Side-chain changes in a minibinder against a Suppressor of fused domain protein

The starting design was a 71-residue minibinder with four helices, the first three of which lay against the target, a Suppressor of fused domain protein from Hyphomicrobiales. Every structure and binding outcome described here was computed, and none was measured.

Target sequence: MFSSIRRMISVGSRSEPGALERQRRATYAAFLGEPEYVFRGQDDQDVVIEAYGRDFSPTEAVNEGYVLLTNGMSDRKMRLANDAAQRDVEARAELMWYVREPTPEIVANLRWLAQFPFIDDTYVAFGHRIPMPGAPLSDCPFKTFLFLTPIIRTDQQLSDALRVEKDKVDILTVNLISDAEYAFIKRDGLDGFLDILDERDYPVIFDPARRSYL

Starting binder sequence: MSEEEKEKELYEMELKLARRLAWKKPEKIRRKGITYDEIYKVLERIRKTSGLPPEEVVERAVEEIKRRLEE

Predicted complex (target, then binder):
């Protein structure tokens, strides 16, 4: 008698991921336009990866690329650490990655990163590093993911606007760094490394051939 | 200076501003409720009213935002 209604309600209450997905897509589109690609996982609950074409002209000799964005990571709150310094960390996030091409390896790694906090019952935030046992991309020797925040005005505005319910959603940018760069951050701190990135004109679009600065 | 050159110059100034503020003081900015739009309005005001070279405009914008963060 209520089994079909319960089945529909259970499906609907299990995340109406279409509703939140559509809301985030609409927010993304307000700043970035329509996505050129939408990469769905094999599972309906997999985080969606959206690719927005962008002309990075003012700063690059080769200007065209993509803004990749996760859609679905912010469906859930991450488990934040207990220490008081973490009070400024938002419990909901989405990931952004500037790339030349949304290759299968890049899409798979971005999806994994978006799901990682919920697999490991933890969180990611500005300045966090995830050292990998091997290089995640076949064309880049670097093994450590580093999360930062957007530095392009439009993407910062998007980050300021993004909400799930009443919760602010942080947009974190994905970066790959070398073992030496990771060691430097551990020894000397993130701020010193960020100075190096500024001094060396660290590229906006991910460059898998970038040499280690350290 | 062409319009393209002016656009590139502003873009580069905005990147420098973001690296020096958004990457260096993100928790302070968030705690004070200062938006990126407000930060860029400060930069644009100084750029339009001062006549200074790009690097000095960026430095003054950084200094003004830091002052607001200390209030």
């Amino acid at each position: 008698m209520f089994s079909s209604i319960r089945r529909m309600i259970s499906v609907g209450s299990r995340s109406e991921p279409g509703a939140l997905e559509r809301q985030r897509r609409a927010t993304y589109a307000a700043f970035l336009g329509e996505p050129e690609y939408v990469f769905r996982g094999q599972d309906d609950q997999d985080v969606v990866i959206e690719a927005y074409g962008r002309d990075f002209s003012p700063t690059e000799a080769v200007n065209e690329g993509y803004v990749l964005l996760t859609n679905g990571m912010s469906d859930r709150k991450m488990r934040l650490a207990n220490d008081a310094a973490q009070r400024d960390v938002e419990a909901r996030a989405e990931l952004m990655w500037y790339v030349r091409e949304p290759t299968p390896e890049i899409v798979a790694n971005l999806r994994w990163l978006a799901q990682f906090p919920f697999i490991d019952d933890t969180y990611v935030a500005f300045g966090h590093r995830i050292p990998m046992p091997g290089a995640p991309l076949s064309d880049c020797p670097f093994k450590t993911f580093l999360f930062l925040t957007p530095i392009i005005r439009t993407d910062q505005q998007l980050s300021d606007a993004l909400r799930v319910e009443k919760d602010k959603v942080d947009i974190l940018t994905v970066n790959l760094i070398s073992d030496a760069e990771y060691a430097f951050i551990k020894r000397d701190g993130l701020d010193g490394f960020l100075d190096i990135l500024d001094e060396r004109d660290y590229p906006v679009i991910f460059d898998p051939a970038r040499r280690s600065y350290l | 200076m062409s319009e393209e050159e002016k656009e590139k110059e502003l873009y580069e100034m905005e990147l420098k501003l973001a690296r020096r503020l958004a990457w260096k003081k993100p928790e302070k900015i968030r705690r004070k409720g200062i938006t990126y739009d407000e930060i860029y309005k400060v930069l644009e005001r100084i750029r339009k009213t001062s006549g200074l070279p790009p690097e000095e405009v960026v430095e003054r914008a950084v200094e003004e935002i830091k002052r607001r963060l200390e209030e």

On the binder's first helix, Trp23 sat among the target's Phe126, Leu148, Ile151, Leu194 and Leu197 and hydrogen-bonded to the backbone of Thr149. The binder's Leu15, Ala18 and Arg19 also leaned on Ile151, while its Arg19, Arg20 and Lys24 formed salt bridges to the target's Asp198 and Asp195. The second helix rested Pro26 on the target's Phe126 and extended Arg30 and Arg31 toward acidic residues. The third presented Tyr36, Asp37 and Tyr40 to the target helix running from Arg153 to Asp160.

In each round a script altered the best design so far, called the incumbent, and the result was compared with that design. Changes always refer to binder residues.

Round 1 made the change Tyr11Phe, and predicted binding was about the same. On the first helix, tyrosine had rested against the target's Pro58 and Thr59, whereas phenylalanine kept only Pro58. The hydroxyl therefore seemed to contribute little, and the starting design stayed the incumbent.

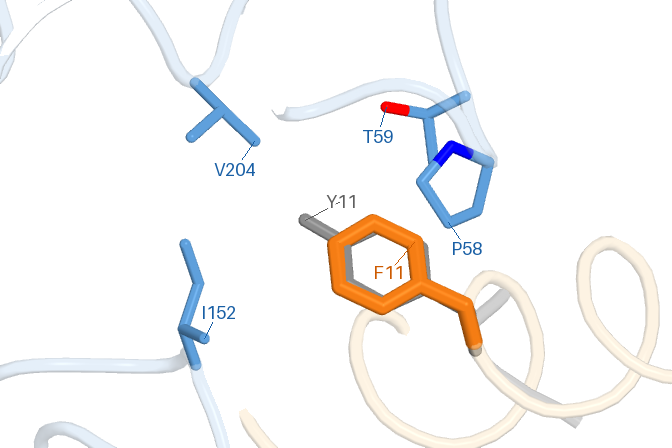
Tyr11Phe near the target's Pro58, Thr59, Ile152 and Val204, with the old side chain gray, the new one orange and target residues blue. These views use one predicted model apiece and draw its polar contacts as dashes; the text goes by what most predictions agree on, which may be fewer bonds.

Round 2 tried Glu14Gln, which left predicted binding essentially unchanged. The first-helix glutamate had formed a salt bridge with the target's Arg153, which the neutral glutamine only grazed. The binder's Asp37 took up a bridge to that arginine, and its Arg19 gained a hydrogen bond to the backbone of the target's Tyr202, possibly offsetting the loss. The change was not kept.

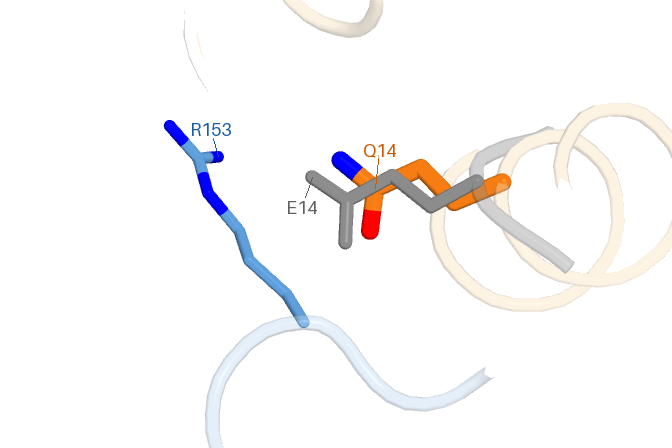
Glu14Gln beside the target's Arg153.

With Lys24Arg + Tyr40Leu in round 3, predicted binding was weaker. At the end of the first helix, arginine preserved the salt bridge to the target's Asp195 and lay against Leu194, but lost lysine's hydrogen bond to the Asp191 backbone. On the third helix, leucine still touched the target's Arg153 but gave up tyrosine's packing and hydrogen bond with Gln156, having no polar group to offer. Either loss could have been responsible, and the pair was discarded.

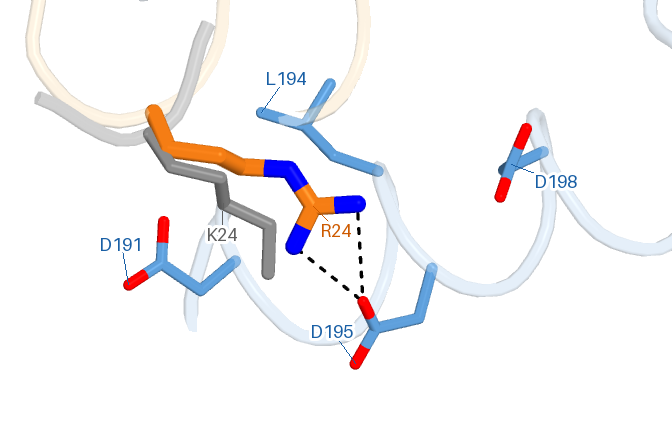
Lys24Arg with the target's Asp191, Leu194, Asp195 and Asp198.

Round 4 combined Glu14Ile + Arg31Ile and gave weaker predicted binding. The isoleucines could not maintain the salt bridges from position 14 to the target's Arg153 and from position 31 to its Asp88. Asp37 of the binder again paired with Arg153, while Lys8 left the target's Pro58. Since losing the bridge at 14 had been tolerated in round 2, suspicion fell on position 31, although isoleucine at 14 might have carried its own cost. Neither change was retained.

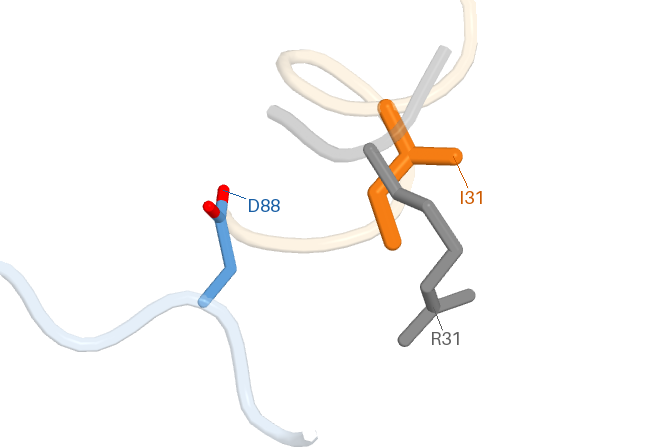
Arg31Ile next to the target's Asp88.

Round 5 tested Arg31Pro alone, and predicted binding weakened. Proline touched the target's Asp88 but had no charge to pair with it. Farther away, the binder's Arg19 and Arg20 lost their salt bridges to the target's Asp198, although Arg19 gained a hydrogen bond to the Tyr202 backbone. Proline lacks the amide hydrogen that helices rely on, so distortion of the second helix may have added to the cost of the missing charge. Arg31 stayed.

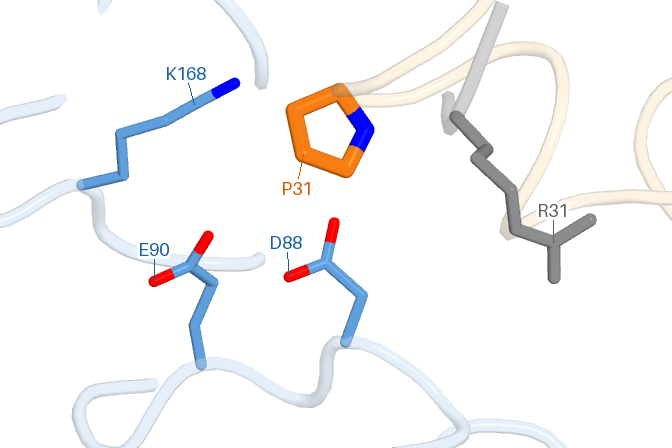
Arg31Pro, with the old binder laid onto the new pose, near the target's Asp88, Glu90 and Lys168.

In round 6, Arg19Tyr + Thr35Asn led to weaker predicted binding. Tyrosine preserved the packing against the target's Ile151 and Asp198 and hydrogen-bonded to the Tyr202 backbone, but the salt bridge to Asp198 was gone. Loop position 35 only brushed the target's Asp160 with either side chain. Removing a positive charge from an acidic patch was the likelier cause, though the changes were not tested separately. Both were dropped.

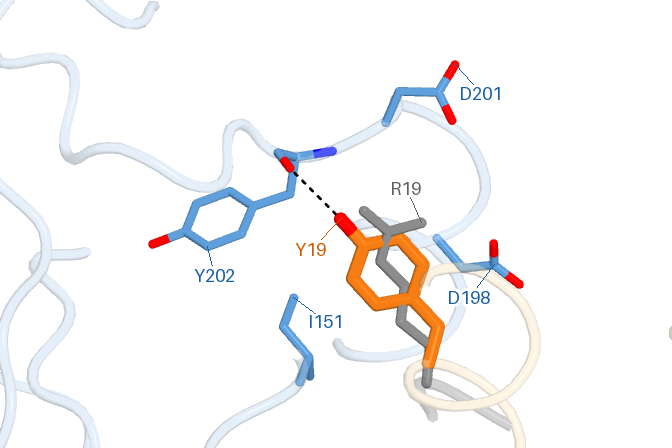
Arg19Tyr among the target's Ile151, Asp198, Asp201 and Tyr202.

Round 7 introduced Glu12Gln, with no appreciable effect on predicted binding. This first-helix glutamate had scarcely reached the target's Thr59, and glutamine found no lasting partner. The binder's Lys8 and Arg19 also stopped packing on the target's Pro58 and Ile151, respectively, at no evident cost. The incumbent stood.

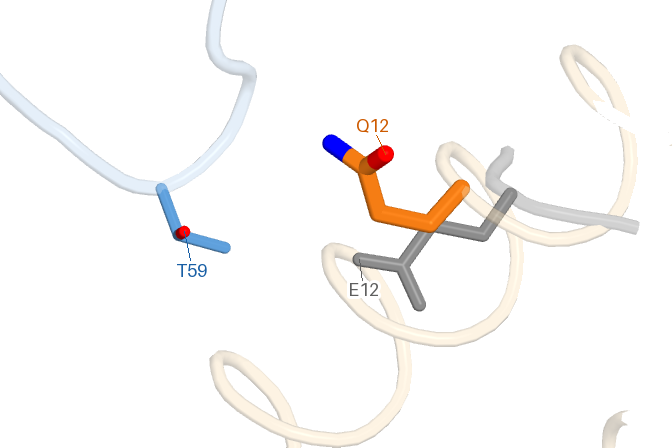
Glu12Gln near the target's Thr59.

Round 8 made the change Lys25Glu, and predicted binding was stronger. Position 25 lay in the loop between the first two helices, and neither residue made steady contact with the target. The only other differences were the same packing losses as in round 7, so the contacts did not explain the gain. One possibility is that a negative charge steadied this lysine- and arginine-rich stretch of the binder. This design became the incumbent.

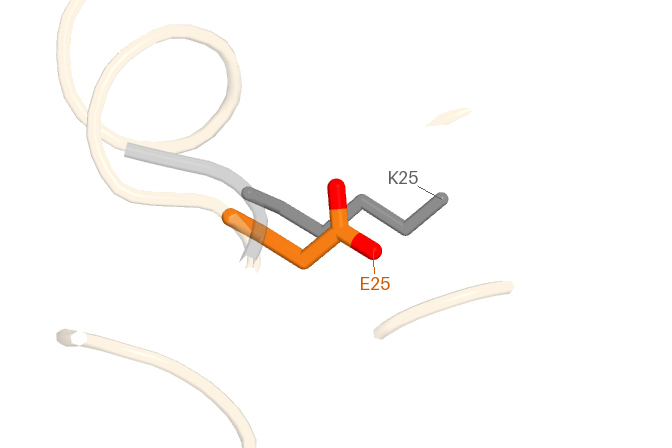
Lys25Glu, with no target residue close enough to be drawn.

Round 9 applied Leu15Phe + Arg30Leu, and predicted binding was far weaker. In the incumbent, Leu15 had fitted against the target's Ile151 and Val204, and Arg30 had formed salt bridges with its Glu90 and Asp170. The variant could not be placed on the target reliably, so its contacts could not be read. A bulkier ring may have crowded the hydrophobic patch, leucine may have suited the acidic site poorly, or both. The pair was rejected.

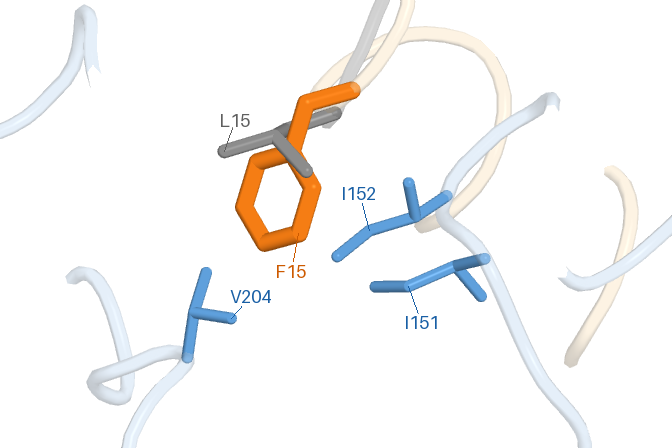
Leu15Phe with the target's Ile151, Ile152 and Val204.

Glu27Asp, in round 10, left predicted binding about level. On the second helix, glutamate had lightly touched the target's Arg87, whereas the shorter aspartate sat near the like charge of Asp88. The binder's Tyr11 also lost a hydrogen bond to the backbone of the target's Phe56. Any repulsion was apparently mild, and the change was set aside.

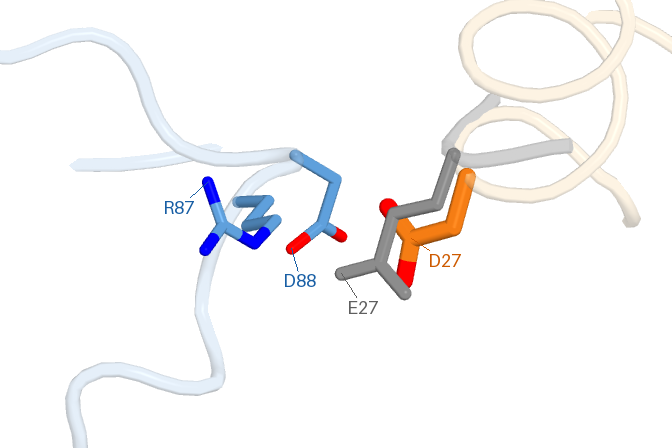
Glu27Asp beside the target's Arg87 and Asp88.

Round 11 brought Leu21Ile + Tyr40His and stronger predicted binding. Position 21, on the first helix, had no stable target contact before or after. Histidine at 40 packed less with the target's Gln156 than tyrosine had, but kept the hydrogen bond to it and still lay against Arg153. Nearby, the binder's Glu44 gained a salt bridge to Arg153, its Asp37 packed against Gln157, and its Tyr36 made a backbone hydrogen bond with Asp160. A smaller polar ring may have let the third helix settle closer, but an internal effect of Ile21 could not be excluded. Both changes joined Lys25Glu in the new incumbent.

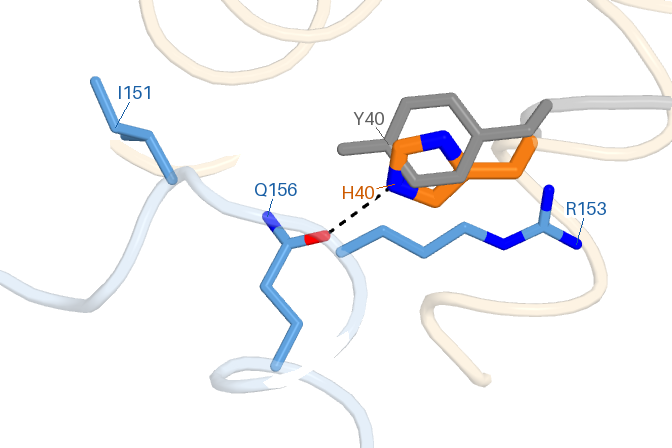
Tyr40His with the target's Ile151, Arg153 and Gln156.

Round 12 tried Glu59Asp, and predicted binding hardly moved. Neither acid engaged the target from this position on the fourth helix. A salt bridge appeared between the binder's Arg30 and the target's Glu90 without any clear benefit, and the incumbent remained.

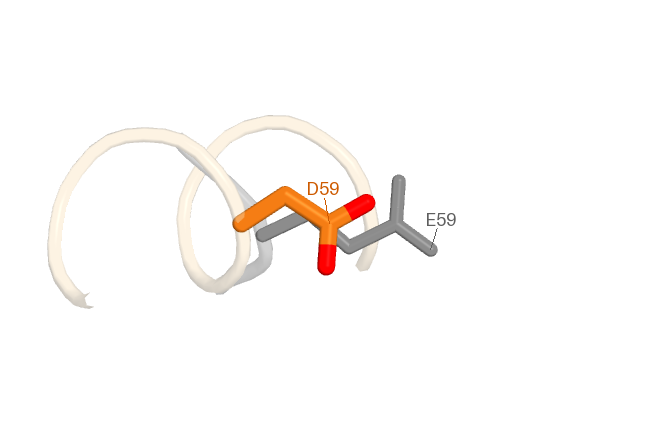
Glu59Asp, with no target residue within drawing range.

In round 13, Lys48Glu made no real difference to predicted binding. This third-helix position stayed clear of the target with either charge. The same reversal had helped at position 25, so its benefit evidently depended on location. It was not adopted here.

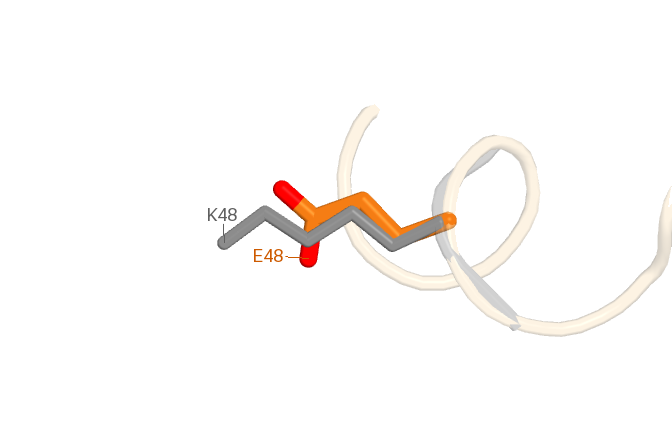
Lys48Glu, with no target residue near enough to show.

Round 14 made the change Glu70Asp, and predicted binding held steady. The residue lay near the end of the fourth helix and had no persistent target contact in either form. The binder's Arg30 again bridged to the target's Glu90, and again the incumbent was kept.

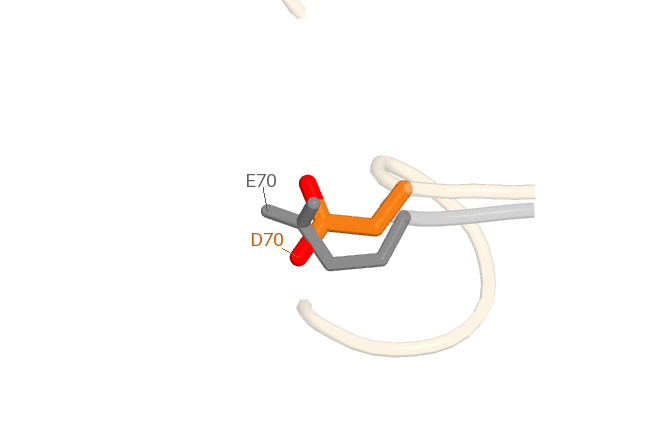
Glu70Asp, with no target residue close enough to appear.

With Glu7Asp + His40Phe in round 15, predicted binding became weaker. On the first helix, aspartate made only glancing contact with the target's Thr59, where glutamate had made no steady contact. Phenylalanine at 40 still lay against the target's Arg153 but could not hydrogen-bond to Gln156. Leucine had lost that bond in round 3, whereas tyrosine and histidine both made it. The pattern suggested that the bond mattered, although each loss came with a second change. The pair was discarded.

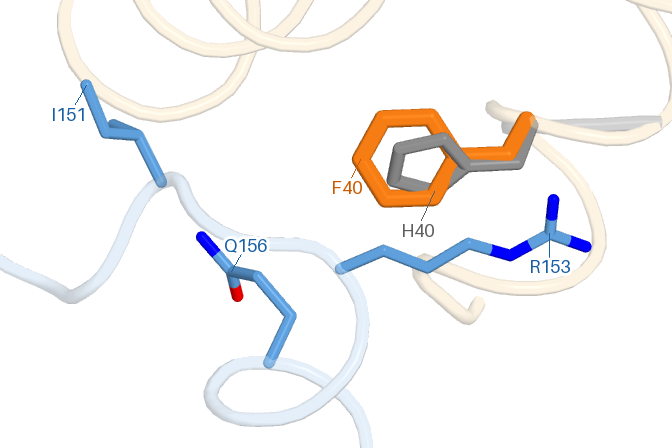
His40Phe against the target's Ile151, Arg153 and Gln156.

Round 16 paired Glu44Asp + Lys48Glu, leaving predicted binding much as before. The shorter acid at 44 still formed a salt bridge with the target's Arg153, and position 48 remained out of contact. The binder's Asp37 lost its packing on the target's Gln157 with little consequence. Either acid seemed adequate at 44, and the incumbent stood.

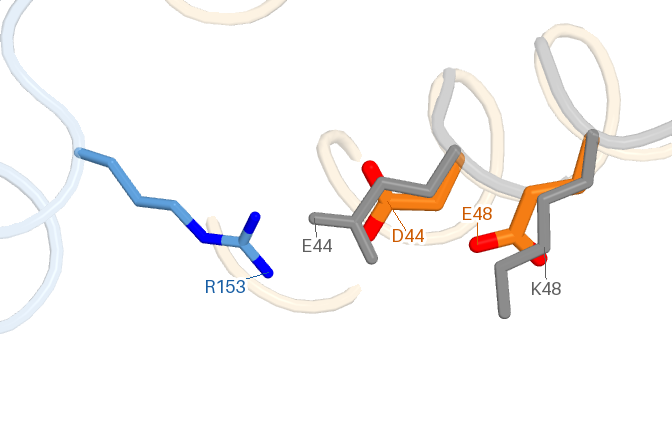
Glu44Asp + Lys48Glu, with the target's Arg153.

Round 17 tested Tyr11Lys, and predicted binding was similar. In this incumbent, tyrosine only skimmed the target's Phe56, Ile152 and Val204, whereas lysine lay along Pro58 and Thr59. Together with round 1, this suggested a tolerant edge position with no need for a ring. Tyrosine was retained.

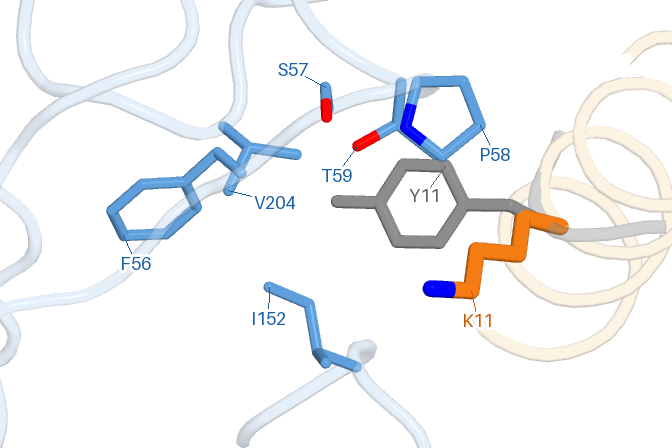
Tyr11Lys near the target's Phe56, Pro58, Thr59, Ile152 and Val204.

In round 18, Glu27Ser left predicted binding about where it had been. Glutamate had no steady partner in this incumbent, while the small, neutral serine touched the target's Asp88, and the binder's Arg30 bridged to Glu90. As in round 10, the side chain at 27 appeared to matter little, and the change was not kept.

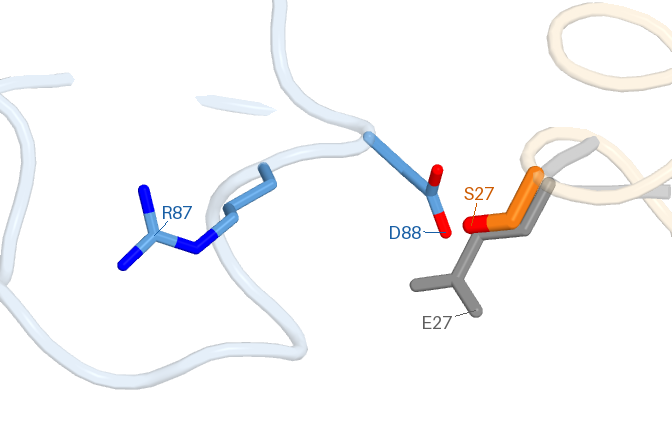
Glu27Ser beside the target's Arg87 and Asp88.

The best design overall was the incumbent from round 11, carrying Leu21Ile + Lys25Glu + Tyr40His. Its predicted binding was far stronger than that of the starting design, and its interface was modelled with confidence.

Final binder sequence: MSEEEKEKELYEMELKLARRIAWKEPEKIRRKGITYDEIHKVLERIRKTSGLPPEEVVERAVEEIKRRLEE

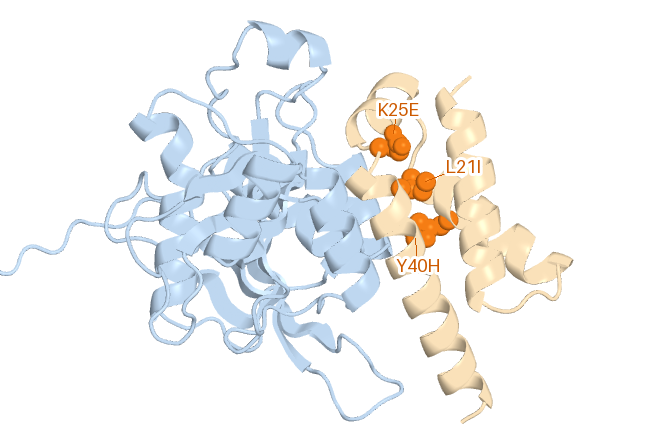
The whole final complex, with the target pale blue, the binder pale orange and the side chains that differ from the start as orange spheres.

For this target, the predictions favored a hydrophobic center flanked by matched charges. In the model, the binder's Trp23 filled the site lined by the target's Phe126, Leu148, Ile151, Leu194 and Leu197, supported by Leu15, Ala18 and Pro26. Of these binder residues only Leu15 was varied, so their importance rested mainly on the structure. Positive side chains at binder positions 19, 20 and 24 suited the target's Asp195, Asp198 and Asp201, and arginines at 30 and 31 suited the region around its Asp88. Acids at binder positions 14, 37 and 44 complemented the target's Arg153, though the charge at 14 was dispensable. At 40, the predictions favored a polar ring able to hydrogen-bond to the target's Gln156, with histidine doing best alongside Ile21. They also favored glutamate at 25, despite its lack of target contact.

The substitutions to avoid, by these predictions, were proline at 31 and above all Leu15Phe + Arg30Leu. With less certainty, because they came in pairs, so were nonpolar side chains at 40 and loss of the positive charge at 19 or 31. Binder positions 11, 12, 27, 48, 59 and 70 tolerated the changes tried but offered no predicted gain.